Mutating a nanobody against a recombinase catalytic domain

An arginine stands out at this site, offering a positive charge, hydrogen-bond donors and a long stem from a loop beside a helical surface. It belongs to our target, the resolvase/invertase-type recombinase catalytic domain-containing protein of Flavonifractor plautii. Every structure and every effect on binding here is computed, and none is measured.

Target sequence: MRDKKNRLRVAIYMRVAQKEQCEEAVTAMKSQEAVLEQITQNSGNVIVGRFEDYGSGIDYRRPGLCAALEMVKSGQADALLMKNENRLGRNVSENLRLVAALRKTGRRIFFADNLIW

Starting nanobody: QVQLVETGGGLVQAGGSLRLSCAASGNTFGVSAMGWYRQAPGKQRELVAAIIFGVLTEYADSVQGRFTISRDNAKNAVYLQMNSLTPEDTAVYFCNALKVLNAARYETEDYWGQGTQVTVSS

Modelled complex:
């Protein structure tokens, strides 16, 4: 476990493909959130923001993603955590560009499915 | 609180080119995306091109390969180079900016320019 001075401030991001917030979509969203919370807490890190989108991963101009990236870009969070690359978006090359741009500024992005902090 | 000013529209012959410019001013902190939309008579406004997070570019299928969006970070400006224009490109072109007002609360806002007319004649 990391000590308090080495804790990462983590923004967690969730996305479900359904645009309507029906009960199934809300349950799936909360399931992602619970997994990300457990992973963050088990690592001794701190959640400083929770962001979500209901909708397709084709369009990257999503309110929750924009807010999450702004929190990380501004230095209010040290890292962005989501379940996997598909939560970021459905375009592999765009995902790679965004991940590379974020890491170039010294910010971190992590994917729970193959997490190495 | 963000003002967007478009320039560069006009009348051009089919096959020709135009370059649109959009300058953003005011409180531009938190602008996460900028781009161009267009609206032809009797049609809904549609996305033409966008730069998102300063790194991603997206284009409508109808303009892919003919239009190029670019950004001047120092000037808070975006440009749309439009080549191989056809009469179907005739529309009012609007600059758009998406600003994150409060990241923790998901608050975002779209800002729009007044629009600039592009007319492509046969």
């Amino acid at each position: 476990m990391r000590d308090k001075k080495n804790r990462l401030r983590v923004a967690i991001y969730m996305r479900v493909a359904q645009k309507e917030q029906c009960e199934e979509a809300v349950t799936a969203m909360k399931s992602q959130e619970a997994v990300l919370e457990q992973i963050t807490q088990n690592s001794g890190n701190v959640i400083v923001g929770r962001f979500e989108d209901y909708g397709s991963g084709i369009d990257y101009r999503r309110p929750g993603l924009c807010a999450a990236l702004e929190m990380v870009k501004s230095g209010q969070a040290d890292a962005l955590l989501m379940k996997n690359e598909n939560r970021l978006g459905r375009n592999v090359s765009e995902n790679l560009r965004l991940v590379a741009a974020l890491r170039k500024t010294g910010r971190r992005i992590f994917f729970a499915d193959n997490l190495i902090w | 609180q963000v003002q967007l000013v478009e320039t560069g529209g006009g009348l051009v012959q089919a096959g020709g080119s135009l370059r649109l410019s959009c300058a953003a001013s005011g409180n531009t902190f938190g602008v996460s995306a900028m781009g161009w939309y267009r609206q032809a008579p009797g049609k809904q406004r549609e996305l033409v091109a966008a730069i998102i997070f300063g790194v991603l570019t997206e284009y409508a299928d109808s303009v892919q390969g003919r239009f190029t969006i670019s950004r001047d970070n120092a000037k808070n400006a975006v440009y749309l180079q439009m080549n191989s224009l056809t009469p179907e490109d005739t529309a009012v072109y609007f600059c758009n900016a998406l600003k994150v007002l409060n990241a923790a609360r998901y608050e975002t806002e779209d800002y729009w320019g007044q629009g600039t007319q592009v007319t492509v004649s046969s």

Residues are numbered sequentially along each chain, without an antibody numbering scheme. The arginine is target R61. All mutations are in the binder, and each mutant is made from and compared with the running best, initially the starting nanobody.

1. Q: Would you expect F53R+A103W to destabilise the binder–target complex? A: Yes, it is predicted to be destabilised. Binder F53, in CDR2, lies against target L65, C66, L69 and L98, while A103, in CDR3, rests on target A67. The mutant cannot be placed with confidence. A charge on that greasy patch could be costly, as could a bulky ring replacing a methyl group, and we cannot separate the two.

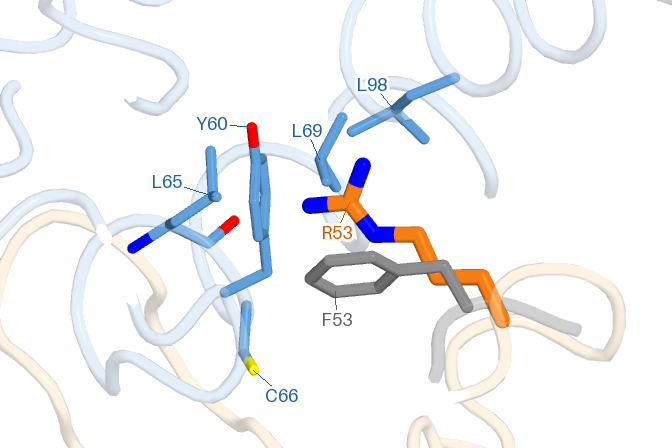
F53R, laid onto the earlier pose near target L65, C66, L69 and L98, with the old side chain gray, the new one orange and target residues blue. Throughout, dashed lines are the polar contacts of just the one model drawn; the text counts only contacts that most of the models share.

2. Q: Can you tell me whether V55I+D110I improves or worsens binding? A: It worsens predicted binding. Beforehand, CDR2's V55 touches target A101, and CDR3's D110 forms a salt bridge with target R61. No reliable pose emerges afterwards. Isoleucine cannot pair with a charge, which makes D110I a natural suspect, though the larger side chain at 55 may also contribute.

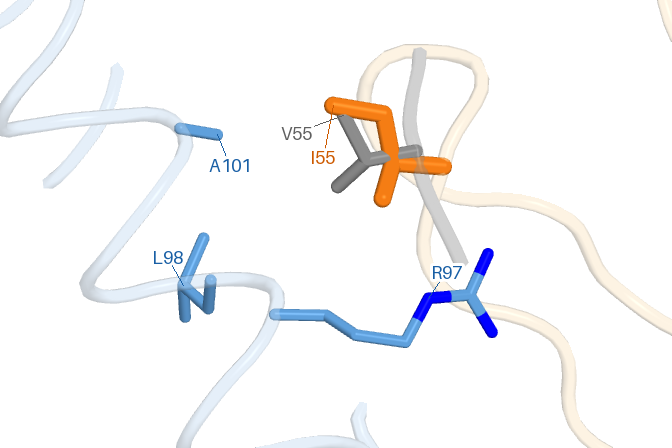
V55I beside target R97, L98 and A101.

3. Q: Consider G30L. Does it raise, lower or preserve binding? A: It lowers it, by prediction. Binder G30, in CDR1, only grazes target E70, and with leucine there the pose becomes uncertain. A large hydrocarbon side chain is plausibly a poor neighbour for a carboxylate.

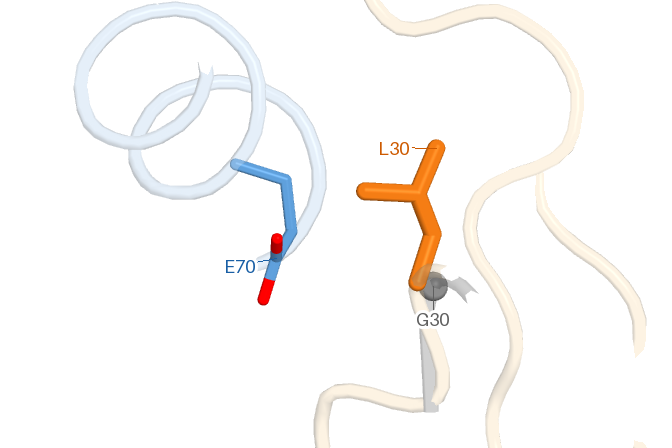
G30L beside target E70.

4. Q: How does G30S alter the way the binder recognises the target? A: Modelled recognition improves. Serine rests against target E70 where glycine hardly reached, and nearby binder S32 gains contact with target C66. A small side chain bearing a hydroxyl seems to suit this acidic spot better than either glycine or leucine. G30S enters the running best.

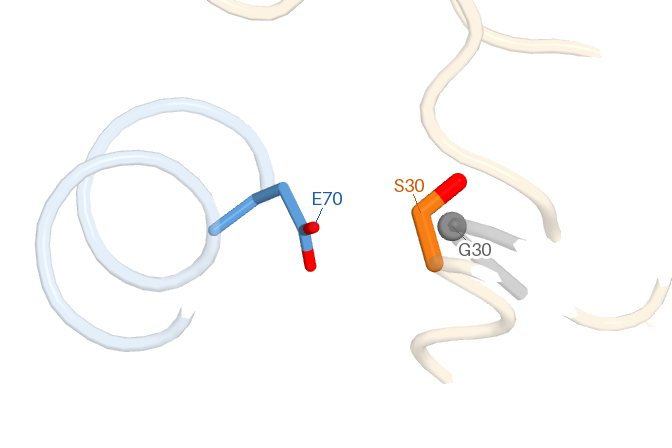
G30S beside target E70.

5. Q: Would the I52L+A103K mutant be a stronger or a weaker candidate for binding? A: Much weaker, the prediction suggests. In the running best, CDR2's I52 leans on target Y60 and binder A103 on target A67; the mutant has no trustworthy pose. Leucine moves the branch point of the side chain, while lysine brings length and charge to a small nonpolar contact. Either could spoil the fit.

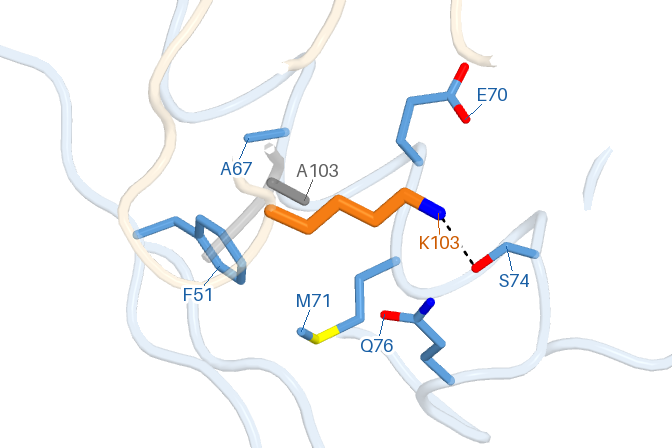
A103K among target A67, E70 and M71.

6. Q: Is the Y106W mutant likely to gain or lose affinity? A: It is predicted to lose a great deal. Binder Y106, in CDR3, hydrogen-bonds to the backbone of target strand residues R50, F51 and E52, and lies against target F51, E52 and G64. Tryptophan leaves the binding arrangement unresolved. It lacks the hydroxyl, and its wider ring system may not fit between strand and helix.

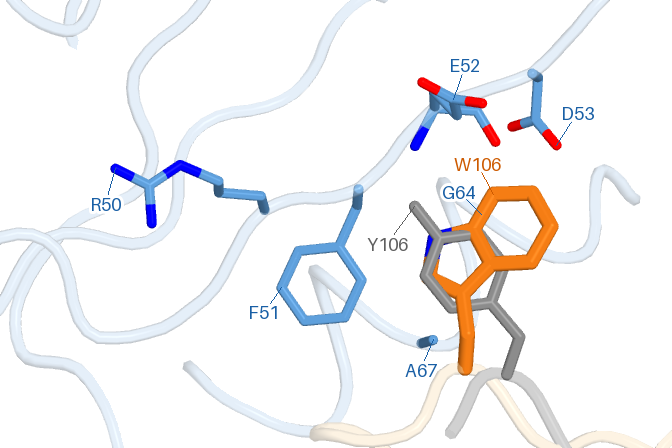
Y106W near target R50, F51, E52 and G64.

7. Q: Would you expect E58K to destabilise the complex? A: No, the computed complex is stabilised. Binder E58, in CDR2, hydrogen-bonds to the backbone of target Y60 but sits close to another negative charge, target D59. Lysine gives up that bond and only brushes D59. The benefit therefore probably comes from replacing repulsion with a compatible charge. E58K joins G30S in the running best.

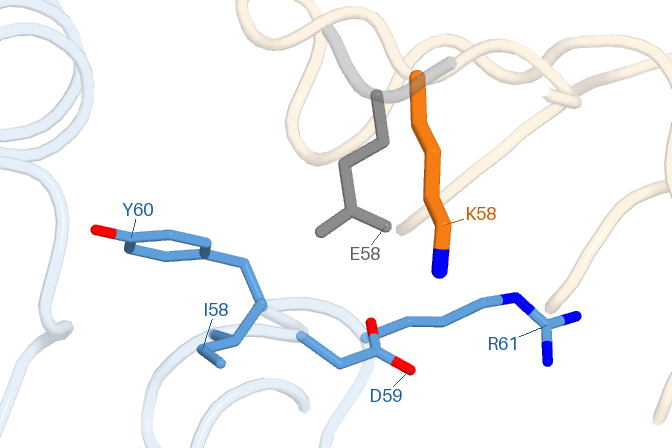
E58K beside target I58, D59, Y60 and R61.

8. Q: Does L56F+Y106I improve or worsen binding? A: It improves predicted binding greatly. In CDR2, L56 touches target Y60 and E94; phenylalanine keeps both and also covers target R97 and L98. At binder position 106, isoleucine gives up tyrosine's backbone hydrogen bonds and settles on the nonpolar target residues F51, P63 and A67. Elsewhere, new hydrogen bonds link binder framework Y37 to target R61, the backbone of binder F53 to target R107, and binder K58 to the backbone of target I58, although binder V55 loses touch with target L98. Better nonpolar packing may let the whole interface reseat, but neither mutation can be credited alone. Both are carried forward.

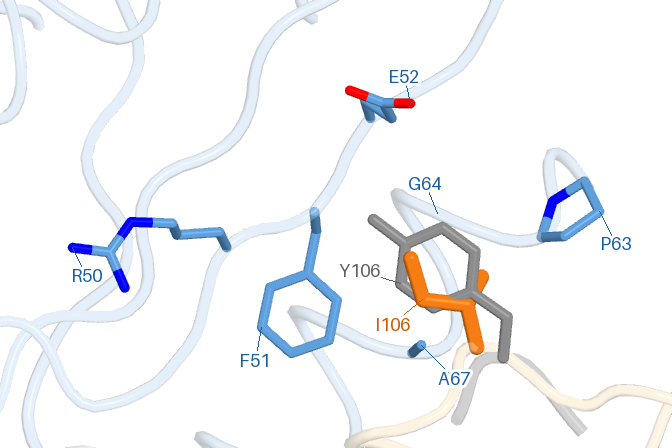
Y106I near target F51, E52, P63 and A67.

9. Q: Consider I106R. Does it raise, lower or preserve binding? A: It lowers computed binding. Isoleucine's packing on target F51, P63 and A67 gives way to glancing contact with target E52 and P63. Binder A33 also parts from target R61, binder I52 from target Y60, and binder K58 from the backbone of target I58. A long, charged side chain apparently makes poor use of this nonpolar patch, and the effect reaches well beyond it.

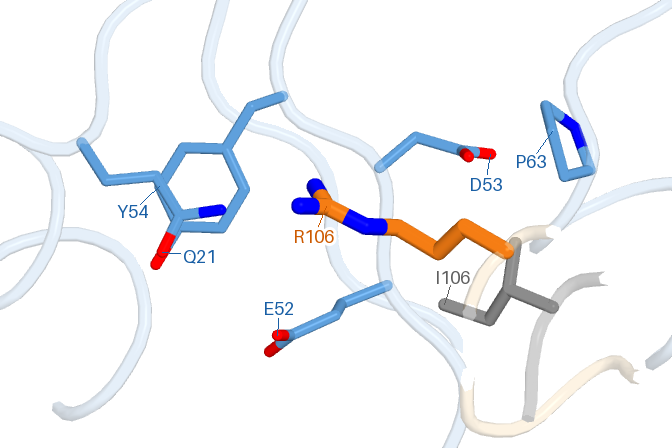
I106R near target E52, D53 and P63, with the old binder laid onto the new pose.

10. Q: How does N96L alter recognition of the target? A: Predicted recognition worsens sharply. Binder N96, at the base of CDR3, hydrogen-bonds to target R61, and the leucine mutant cannot be positioned reliably. Leucine is of similar size but cannot accept a hydrogen bond, so it may leave part of the arginine enclosed without a polar partner.

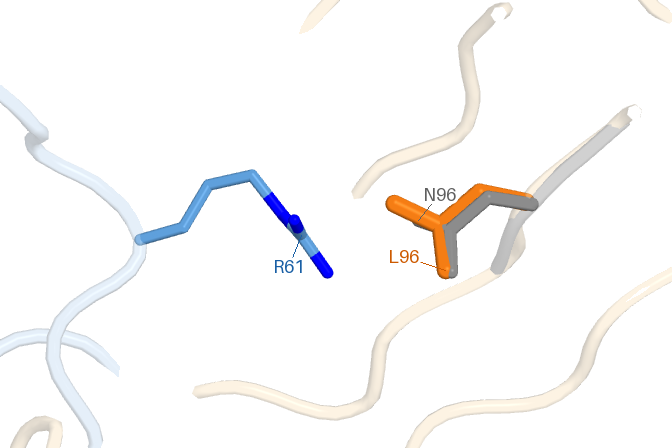
N96L, laid onto the earlier pose, beside target R61.

11. Q: Would F56Q+A104S make a stronger or a weaker candidate? A: A far weaker one, as modelled. Binder F56 spreads across target Y60, E94, R97 and L98, whereas A104, in CDR3, scarcely meets target M71. The mutant finds no convincing pose. Exchanging the broad ring for a flexible polar amide is the likelier cause, but the serine's share is unknown.

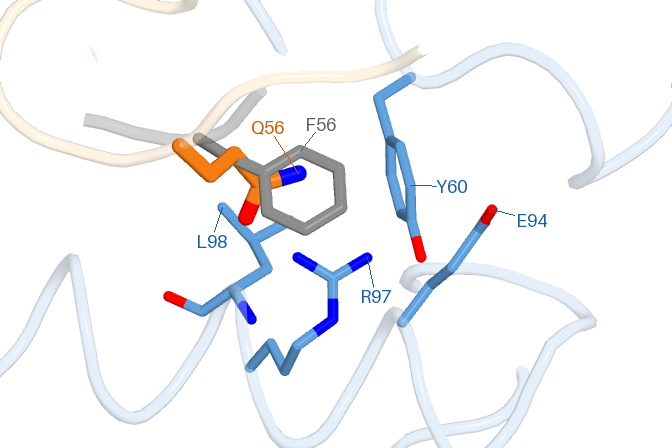
F56Q, laid onto the earlier pose, near target Y60, E94, R97 and L98.

12. Q: Is V55D likely to gain or lose affinity? A: A large loss is predicted. Binder V55 now nestles against target A101 and L102, and with aspartate the placement becomes doubtful. A carboxylate pressed onto this nonpolar helix face would have to shed water with little in return, which could explain the loss.

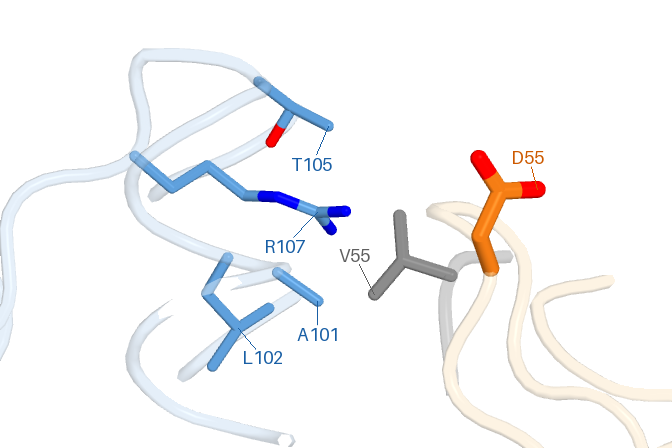
V55D, laid onto the earlier pose, near target A101, L102, T105 and R107.

13. Q: Would you expect K58F to destabilise the complex? A: Yes, the prediction is that it does so severely. In the running best, binder K58 hydrogen-bonds to the backbone of target I58 and forms a salt bridge with target E94. Phenylalanine can do neither, and no dependable pose results. Although a ring is accommodated at binder position 56, position 58 seems to call for charge.

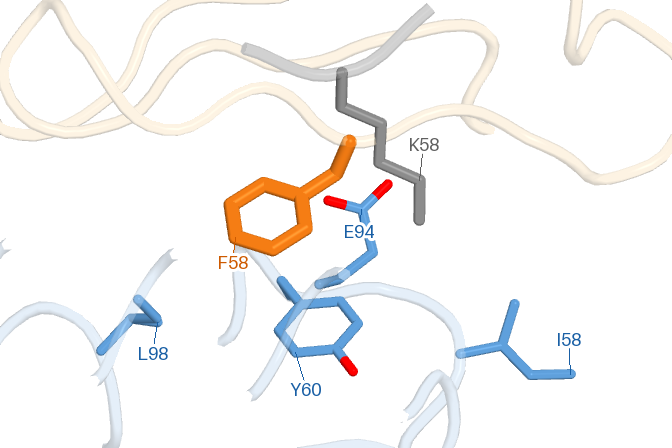
K58F among target I58, Y60, E94 and L98.

14. Q: Can you tell me whether F53L+F56S improves or worsens binding? A: It worsens modelled binding considerably. Binder F53 covers target Y60, L65, C66, L69 and L98, and binder F56 shares Y60 and L98 with it. With both rings gone, it is unclear how the binder would sit. The smaller side chains probably leave this hydrophobic surface underfilled, though we cannot say whether one ring would be enough.

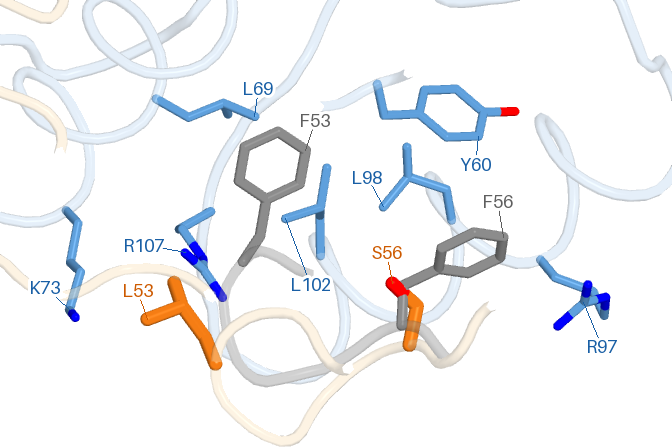
F53L+F56S, laid onto the earlier pose, near target Y60, L69, R97 and L98.

15. Q: Consider S30P. Does it raise, lower or preserve binding? A: It lowers predicted binding steeply. Binder S30 by now both touches and hydrogen-bonds to target E70, while proline keeps no consistent target contact. The backbone bond from binder F53 to target R107 also goes. New contacts of binder L98 with target C66 and binder A103 with target M71 do not compensate. Proline has no hydrogen-bond donor and may also reshape CDR1.

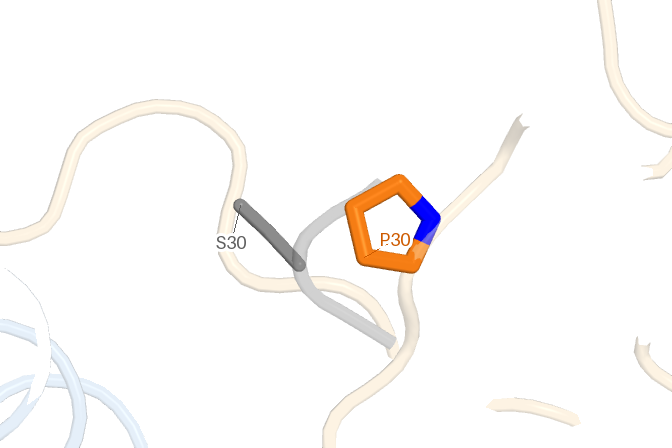
S30P, with the old binder laid onto the new pose and no target residue close enough to be drawn.

16. Q: How does K58T alter recognition of the target? A: Computed recognition becomes much worse. Threonine touches target Y60 and hydrogen-bonds to target E94, but lysine's salt bridge and its bond to the backbone of target I58 are gone. Binder Y37 and L47 pick up target D59, and binder F53 trades target L65 for K73. Meanwhile, binder S30 and S32 lose their packing on target E70 and C66. A short, neutral hydroxyl seems unable to replace lysine's reach and charge, despite the new contacts.

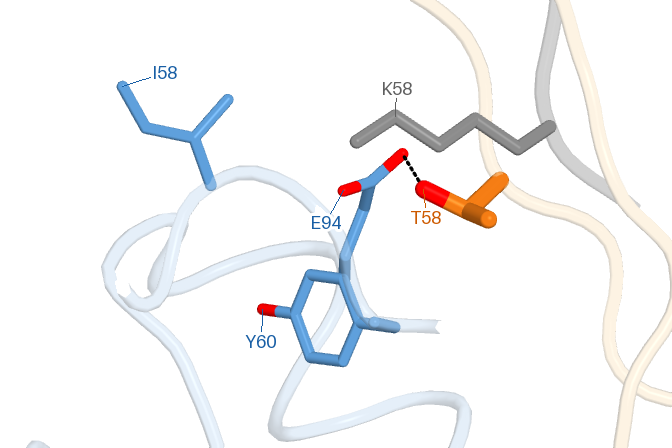
K58T beside target I58, Y60 and E94.

17. Q: Would A103P+D110E be a stronger or a weaker candidate? A: Far weaker, according to the prediction. Binder A103 rests on target A67 and binder D110 pairs with target R61, but the mutant yields no clear pose. Glutamate keeps the charge, so simple charge loss is not the explanation. Its extra length could misalign the salt bridge, or proline could distort CDR3; the contacts do not decide between them.

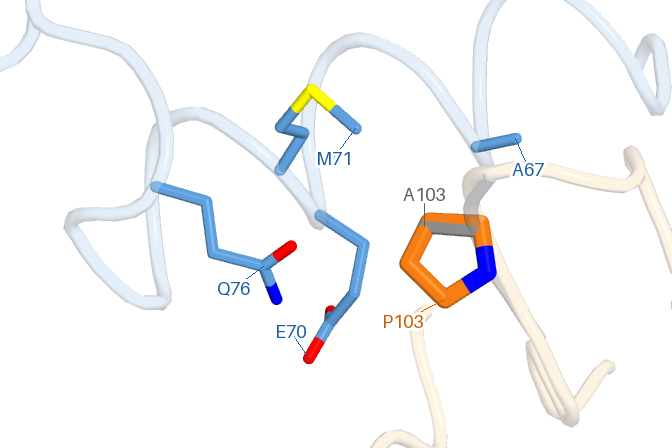
A103P near target A67, E70 and M71.

18. Q: Is I52A+I106F likely to gain or lose affinity? A: It is expected to lose heavily. Binder I52 supports target Y60, and binder I106 fits against target F51, P63 and A67. The mutant's position on the target is uncertain. Alanine may leave a gap at the first site, and phenylalanine may crowd the second, but their effects are not separated.

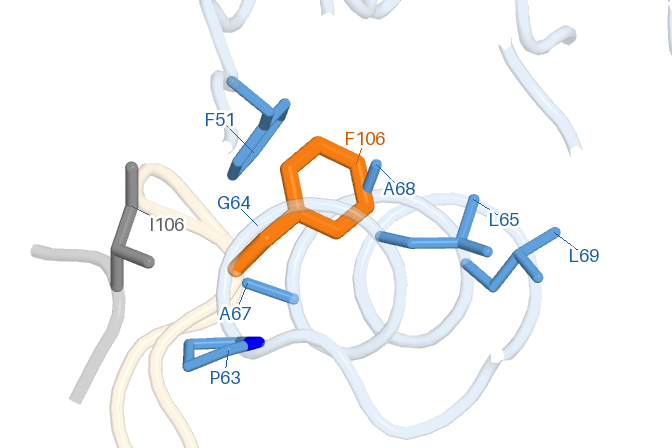
I106F, laid onto the earlier pose, near target F51, P63, G64 and A67.

The overall best is mutant 8, which carries G30S+L56F+E58K+Y106I. Its modelled interface is confident, and its predicted binding is far better than that of the starting nanobody.

Final sequence: QVQLVETGGGLVQAGGSLRLSCAASGNTFSVSAMGWYRQAPGKQRELVAAIIFGVFTKYADSVQGRFTISRDNAKNAVYLQMNSLTPEDTAVYFCNALKVLNAARIETEDYWGQGTQVTVSS

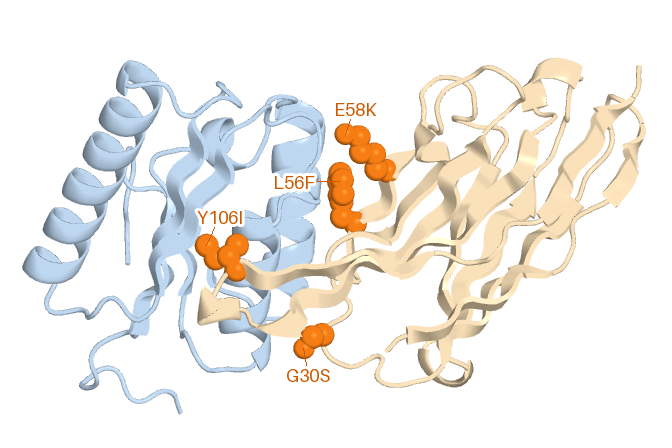
The whole final complex, with the target pale blue, the binder pale orange and the side chains that differ from the start as orange spheres.

So what does this target want from a binder? Around target R61, the predictions favor polar partners: binder Y37 and N96 for hydrogen bonds and D110 for a salt bridge, with binder A33 and L98 packed alongside. Of these, only N96 is tested alone. They also favor lysine at binder position 58, facing target E94 and the backbone of I58, and a small hydrogen-bonding serine at position 30, facing target E70.

Across the hydrophobic surface formed by target Y60, L65, L69, L98, A101 and L102, the favored design places I52, F53, V55 and F56. In CDR3, it sets a compact I106 against target F51, P63 and A67, with V100 and a small A103 on the adjoining helix. The preferences at binder positions 52, 53, 56, 103 and 110 rest on paired mutations and are less certain.

The predictions argue against charge on the nonpolar contacts at binder positions 55 and 106, tryptophan at 106, leucine or proline at 30, leucine at 96, and an acidic, aromatic or short neutral side chain at 58.